Biochemist: The target is a DUF3958 family protein from Listeria fleischmannii: MVTWQELHEEEREWVAKVENNEFVQWKIEEIKEEYADHFGRSLRFIQRLEEQFHGHHHPHIYHQAMEEMIHHSRDMVYDLEYMQENLKRENVRFRQELDDISHHKRIVSYQEERGSRL

The starting binder is a nanobody, numbered sequentially along its chain: QVQLVETGGGLVQAGGSLRLSCAASGSISSINRMGWFRQAPGKEREFVATIYTEIGSTYYADSVKGRFTISRDNGKNMVYLQMHSLKPEDTAIYYCAAGLRPSSSSLEYYDYWGQGTQVTVSS

Here is the predicted structure of the unmutated complex.
Amino acid sequence: MVTWQELHEEEREWVAKVENNEFVQWKIEEIKEEYADHFGRSLRFIQRLEEQFHGHHHPHIYHQAMEEMIHHSRDMVYDLEYMQENLKRENVRFRQELDDISHHKRIVSYQEERGSRL
Amino acid sequence: QVQLVETGGGLVQAGGSLRLSCAASGSISSINRMGWFRQAPGKEREFVATIYTEIGSTYYADSVKGRFTISRDNGKNMVYLQMHSLKPEDTAIYYCAAGLRPSSSSLEYYDYWGQGTQVTVSS
Repeated sequence: MVTWQELHEEEREWVAKVENNEFVQWKIEEIKEEYADHFGRSLRFIQRLEEQFHGHHHPHIYHQAMEEMIHHSRDMVYDLEYMQENLKRENVRFRQELDDISHHKRIVSYQEERGSRL
Repeated sequence: QVQLVETGGGLVQAGGSLRLSCAASGSISSINRMGWFRQAPGKEREFVATIYTEIGSTYYADSVKGRFTISRDNGKNMVYLQMHSLKPEDTAIYYCAAGLRPSSSSLEYYDYWGQGTQVTVSS
């Protein structure tokens, strides 16, 4: 027989899972912003190098580097967004589990109250 | 139904410090997170900081990282924002906010809001 206290402890564990899920979502958004800033600065740096050495040997290496950086950036953003979508689905599932436990606690609380009244 | 009351606002010189407090009352056992927002004259309200009630994790806007600290008391009734190295651009009305569990889909959505407290940082 599951007690109210056992359900309460389980409820706290699910609350922590929800909170950690939300915290990780904040951190992924932060990483996306930091990556975008870094990528933008790096791309501008390569563009300035290309401008400075315009017409010299191996001009295609700057274009190839920029193209590879753009491709890598898109892959990284896609992966981060995929993780965010998984976290959002996980959040819905965790909240449903939390609702179920909260409901079960109310049922058990009612049963324990009735038992004490004779 | 949660009620939030902010205190601790005031006038301070640049480089100074200030501590804001937010007292929560009502159905506070369902609060998942508490946070601070601010609104400067002529600007949109912006996120400042949040703290999670069970895990205690904190998250800060970039503009305040390293200068502001959000904290809670053990009773879950009070949330604080300790502000150091204040700048004139920190001048705003500061709002306390509380998010219920389960959370909405938006990380910046909060269910209850205080009336705000004015912080003015003079140069």

How does it sit?

Structural biologist: Against a helical surface. In CDR2, Y52 lies across target E19, E22, F23 and W26, while E54 forms a salt bridge with target R12. CDR1 reaches target E22, and CDR3 spans target V15, W26 and R95. All the structures and effects here are computational predictions, evaluated at the interface rather than measured.

Biochemist: What do I55L, T58K and L107I do to the nanobody?

Structural biologist: They are predicted to weaken binding greatly. In the parent sequence, I55 touches target A16, E19 and N20, T58 grazes F23, and L107 rests against E22, Q25 and W26. The mutant has no reliable placement, so the cause is unclear.

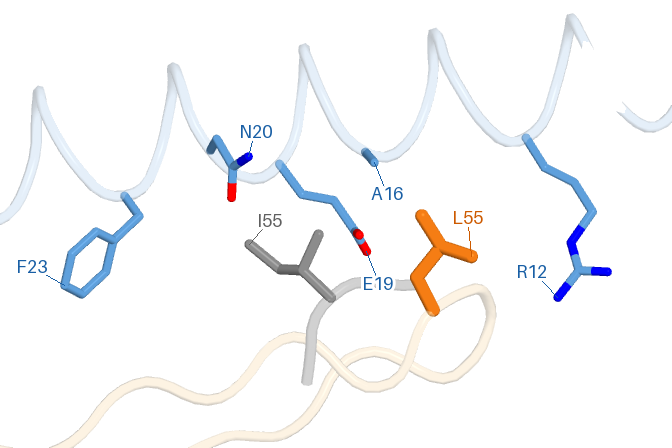
I55L near target A16, E19 and N20, with the old side chain gray, the new one orange and target residues blue. Throughout, dashed lines are the polar contacts of just the one model drawn; only those that persist from model to model count as bonds in the text.

Biochemist: How about Y52R with E54S?

Structural biologist: Predicted binding is far weaker, with no dependable pose. Losing the ring against target F23 and W26, or the charge paired with R12, could each be costly.

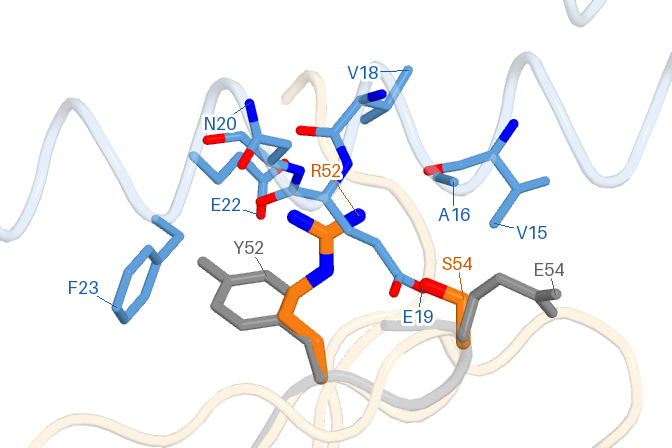
Y52R and E54S, overlaid on the parent's pose, near target V15, E19, E22 and F23.

Biochemist: And Y59F, S104T and L107P?

Structural biologist: This mutant is predicted to weaken binding sharply, and its position is uncertain. Y59 ordinarily meets target W26, K27 and E30, whereas S104 only brushes R95. Proline at 107 might distort CDR3, but that is inference.

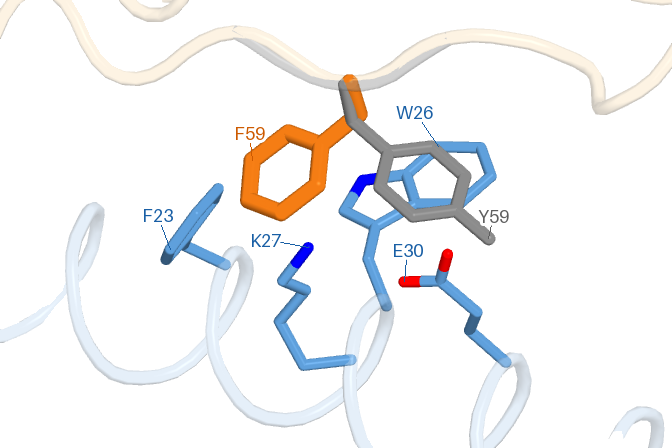
Y59F, overlaid on the parent's pose, with target F23, W26, K27 and E30.

Biochemist: What about E54Q and S103W?

Structural biologist: Predicted binding is much weaker. Glutamine lacks the charge for target R12, and tryptophan replaces a small serine hydrogen-bonded to target E22 and R95. Without a trustworthy pose, neither can be singled out.

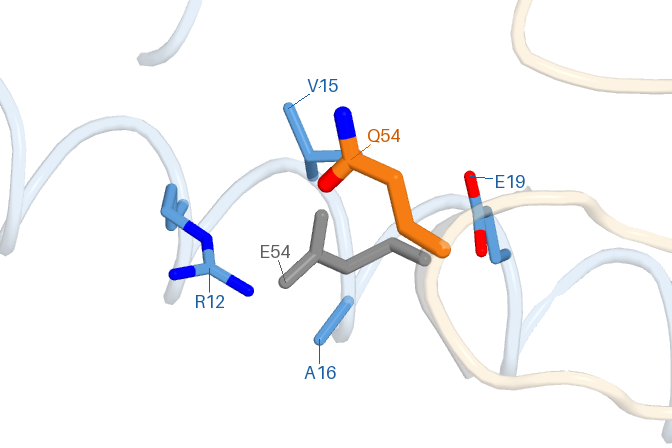
E54Q, overlaid on the parent's pose, with target R12, V15, A16 and E19.

Biochemist: What happens with Y59L and P102L?

Structural biologist: The pair is predicted to strengthen binding. L59 keeps target W26 and K27 and trades E30 for F23, while L102 shifts from target R95 to L98. Binder R101 also reaches L98 and gains a backbone hydrogen bond to R95. Better hydrophobic matching may outweigh binder Y52 losing its hydrogen bonds and its W26 contact. This becomes the parent sequence.

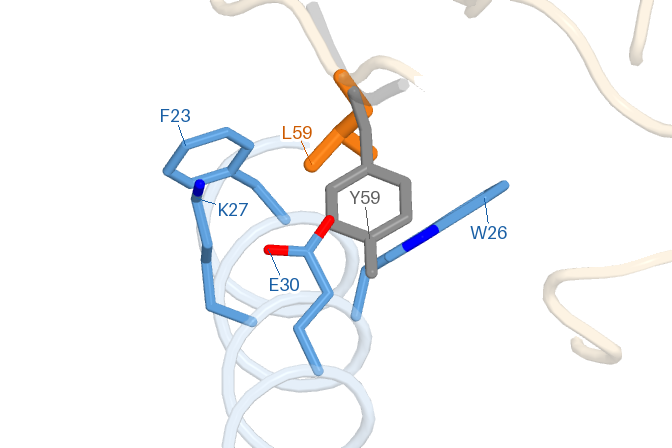
Y59L with target F23, W26, K27 and E30.

Biochemist: What of Y52F, G99K and S105G?

Structural biologist: Predicted binding is stronger, and all three carry forward. F52 retains target E19, E22 and F23, so the hydroxyl looks dispensable here. Where glycine made no lasting contact, K99 forms a salt bridge with target E22, a plausible benefit on this acidic face. G105 gives up target R95, as does binder R101's backbone bond, while binder E108 gains W26.

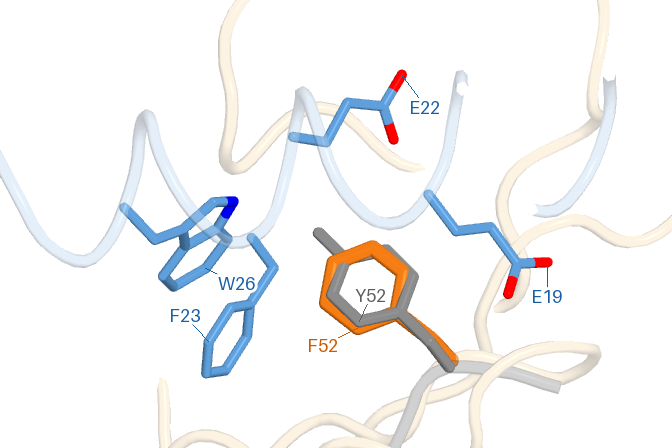
Y52F with target E19, E22, F23 and W26.

Biochemist: Suppose we take S57Y and L107S?

Structural biologist: They are predicted to weaken binding severely, leaving no credible pose. Tyrosine might crowd target F23, which S57 already touches, and serine offers little hydrophobic surface to target W26.

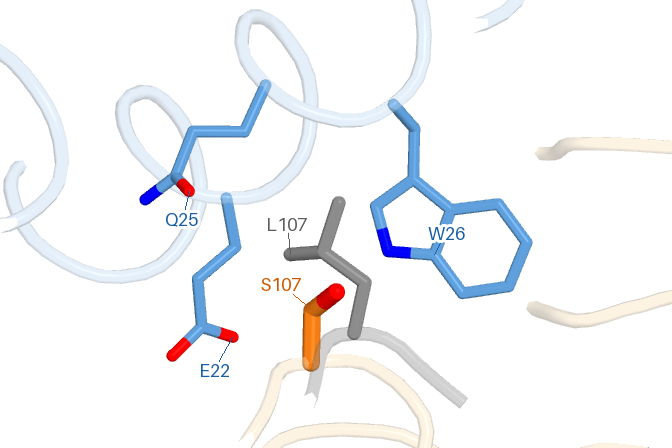
L107S, overlaid on the parent's pose, with target E22, Q25 and W26.

Biochemist: How do L59W and L102Y fare?

Structural biologist: Predicted binding is far weaker. W59 adds target E30 to leucine's contacts, bringing a salt bridge from binder K65 but also an acidic neighbor in binder D62. Y102 keeps target L98 and hydrogen-bonds to target S102, yet loses R95 and D99. Binder K99's bridge to E22 disappears, suggesting that the larger rings disturb the fit nearby.

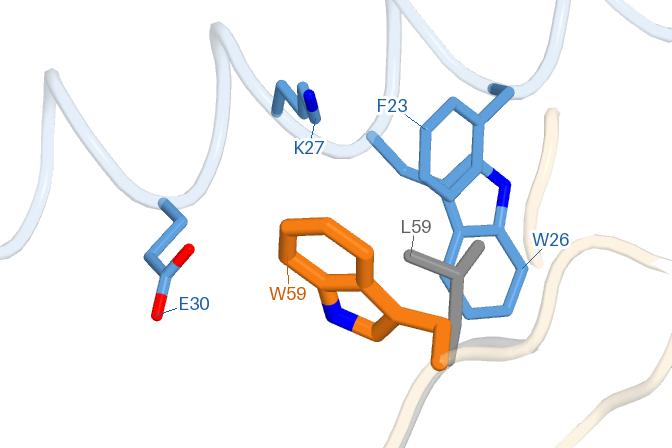
L59W with target F23, W26, K27 and E30.

Biochemist: And L102Y paired with E54K?

Structural biologist: That is predicted to weaken binding greatly. K54 keeps its backbone bond to target E19, but puts a positive charge beside R12, presumably turning attraction into repulsion. Y102 hydrogen-bonds to target E11 while again losing R95 and D99. Binder K99's bridge vanishes in both mutants containing this tyrosine.

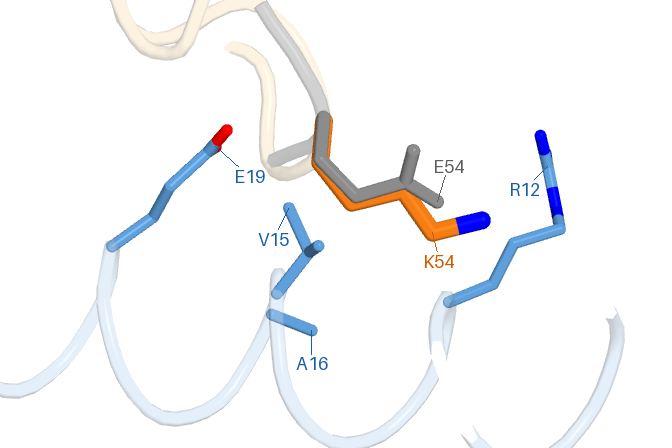
E54K with target R12, V15, A16 and E19.

Biochemist: What comes of E54F, K99E, R101N and L107F?

Structural biologist: Predicted binding is much weaker, and no convincing pose emerges. The changes remove the charge partners of target R12 and E22, risk repelling E22, and alter side chains that meet target V15, L98 and W26. Their contributions cannot be separated.

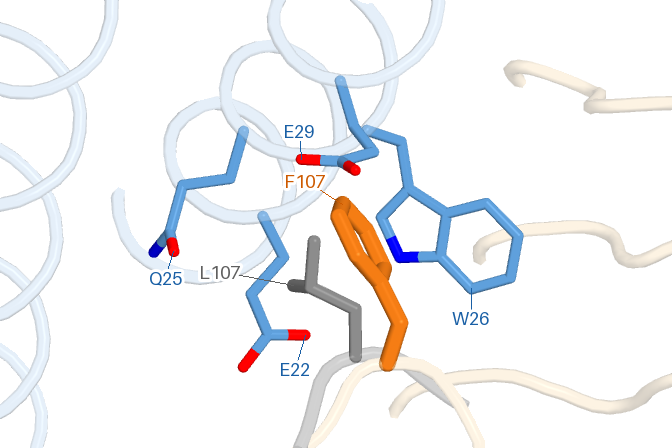
L107F, overlaid on the parent's pose, with target E22, Q25, W26 and E29.

Biochemist: What about F52L, T53E and S104T?

Structural biologist: They are predicted to weaken binding drastically, with the placement unresolved. Leucine removes the ring beside target F23, and glutamate replaces a threonine hydrogen-bonded to target E19, possibly setting acid against acid. S104 had little contact to lose.

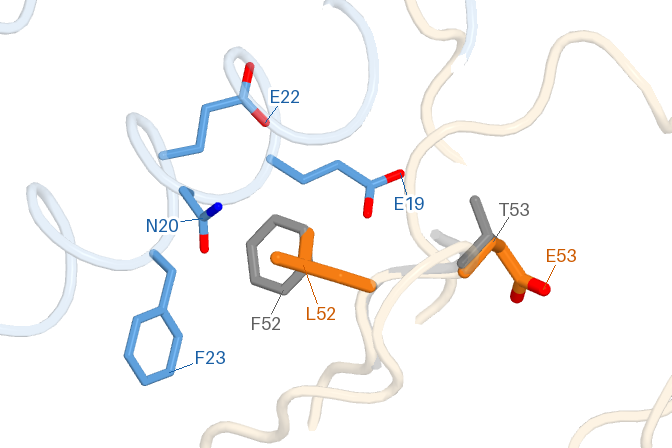
F52L and T53E, overlaid on the parent's pose, with target E19, N20, E22 and F23.

Biochemist: And F52W, S57L, L102F and E108D?

Structural biologist: Predicted binding is far weaker. Two side chains grow beside target F23, another grows beside L98, and one shortens beside W26. Crowding is conceivable, but there is no reliable pose to show it.

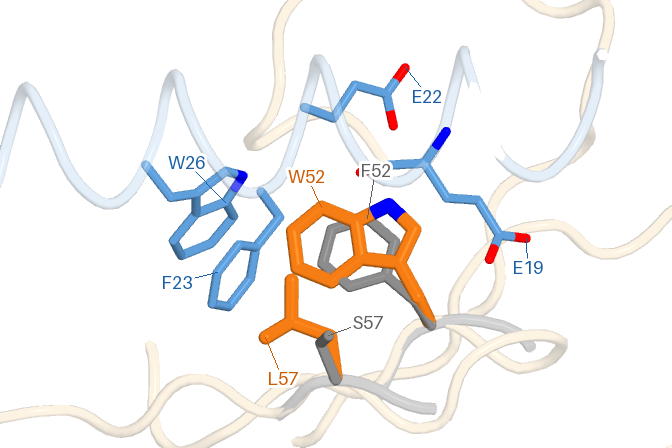
F52W and S57L, overlaid on the parent's pose, with target E19, E22, F23 and W26.

Biochemist: What does F52Y do alongside L107W?

Structural biologist: The mutant is predicted to weaken binding. Y52 keeps phenylalanine's contacts and adds a hydrogen bond to target F23's backbone. W107 retains target Q25 and W26 but exchanges E22 for E29, and binder D62 approaches the similarly charged target E34. The bulky indole may fit less well, though the contacts do not settle it.

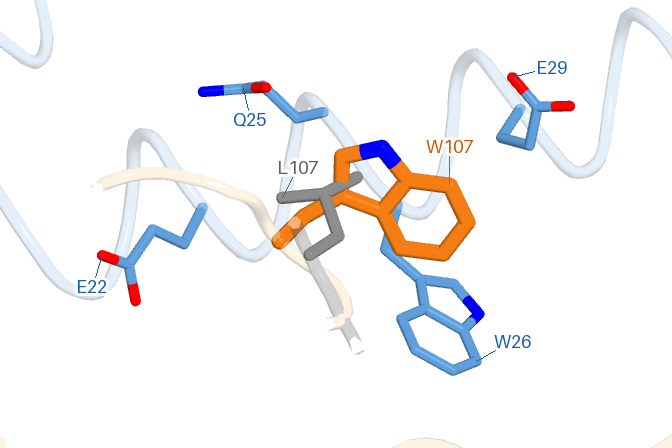
L107W with target E22, Q25, W26 and E29.

Biochemist: How about N32Y, K99R and L107D?

Structural biologist: Predicted binding is weaker. Y32 keeps the hydrogen bond to target E22 and adds V18. However, R99 loses the E22 bridge and sits near positively charged target R95, so arginine does not reproduce lysine's role here. D107 loses all of leucine's steady contacts, perhaps because a carboxylate suits neither target W26 nor E22.

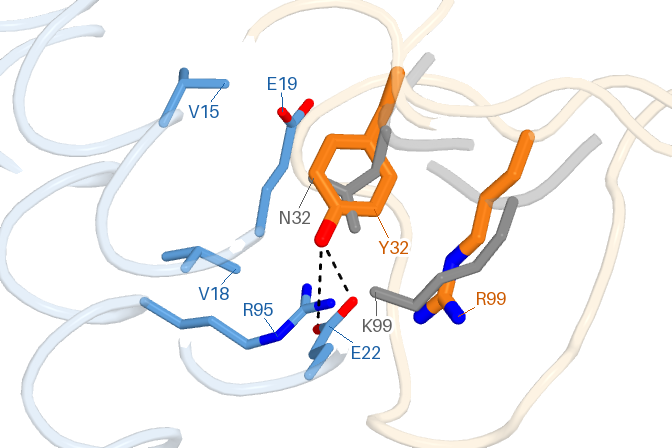
N32Y and K99R with target V18, E19, E22 and R95.

Biochemist: What happens with F52W, T53I, L100R and L107V?

Structural biologist: Together they are predicted to strengthen binding, giving a new parent sequence. W52 keeps phenylalanine's contacts, reaches target W26 and hydrogen-bonds to E22. Binder R33 and T50 also gain W26. I53 loses the hydrogen bond to target E19, V107 touches only W26, and position 100 still has no steady partner. Fuller enclosure of W26 may explain the gain. Since F52W also appeared in a mutant with far weaker predicted binding, its accompanying changes evidently matter.

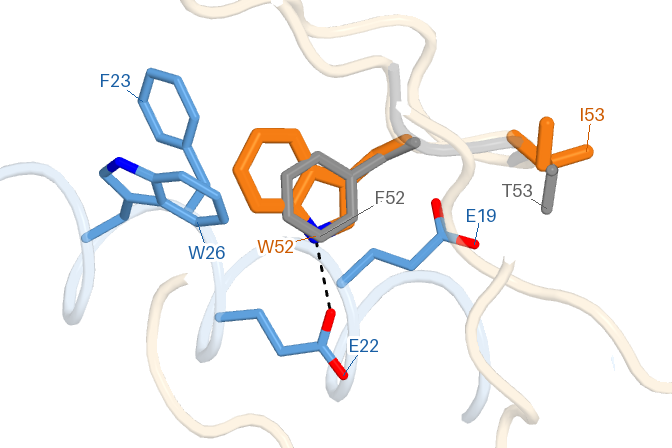
F52W and T53I with target E19, E22, F23 and W26.

Biochemist: And R101L, L102D and Y110W?

Structural biologist: These are predicted to weaken binding. L101 keeps target V15 and L98 and gains a backbone bond to R95, but forfeits the salt bridge to E11. D102 leaves target L98 and D99, plausibly a poor match for a hydrophobe and another acid. W110 touches target W26 as tyrosine did, while binder T50 and E108 lose it. The parent sequence stays.

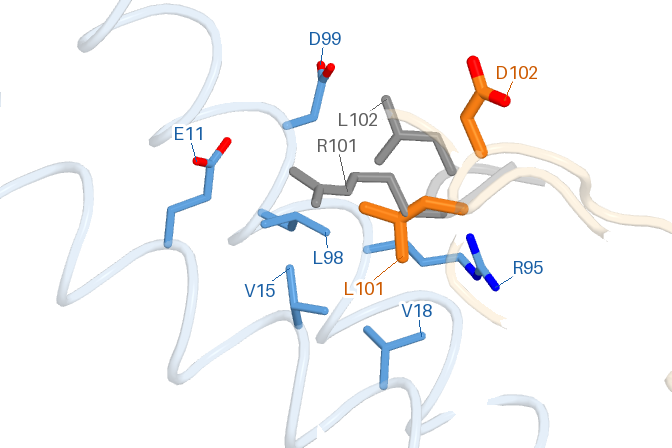
R101L and L102D with target E11, V15, R95, L98 and D99.

Biochemist: Which design comes out best overall?

Structural biologist: The one carrying Y52W, T53I, Y59L, G99K, L100R, P102L, S105G and L107V. Its modelled interface is confident, and its predicted binding is far stronger than the starting design's: QVQLVETGGGLVQAGGSLRLSCAASGSISSINRMGWFRQAPGKEREFVATIWIEIGSTLYADSVKGRFTISRDNGKNMVYLQMHSLKPEDTAIYYCAAKRRLSSGSVEYYDYWGQGTQVTVSS

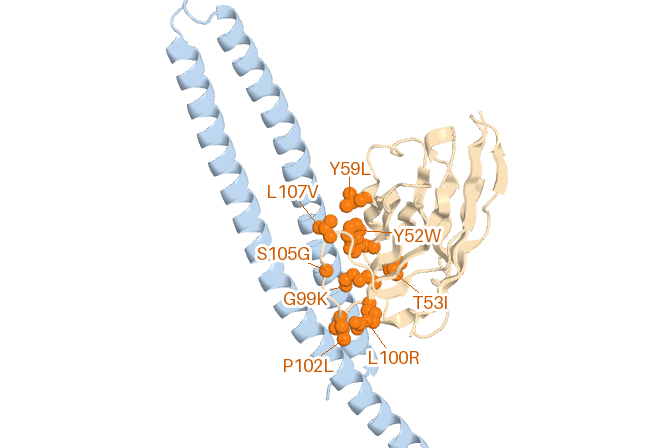
The final complex, with the target pale blue, the binder pale orange and side chains that differ from the start as orange spheres.

Biochemist: So what does this target want from a binder?

Structural biologist: The predictions favor hydrophobic cover for target F23 and W26: an aromatic residue at binder position 52, leucine at 59, and valine or leucine at 107, although isoleucine there appeared in a mutant that fared badly. Leucine at 102 suits target L98. Around these, they favor complementary charges: binder E54 for target R12, R33 and K99 for target E22, and R101 for target E11.

They disfavor replacing E54, putting acids at 53, 99, 102 or 107, and placing large rings at 57, 102 or 107. Every mutant combined several changes, so these preferences are inferences from combinations, and whether any design really binds remains unknown.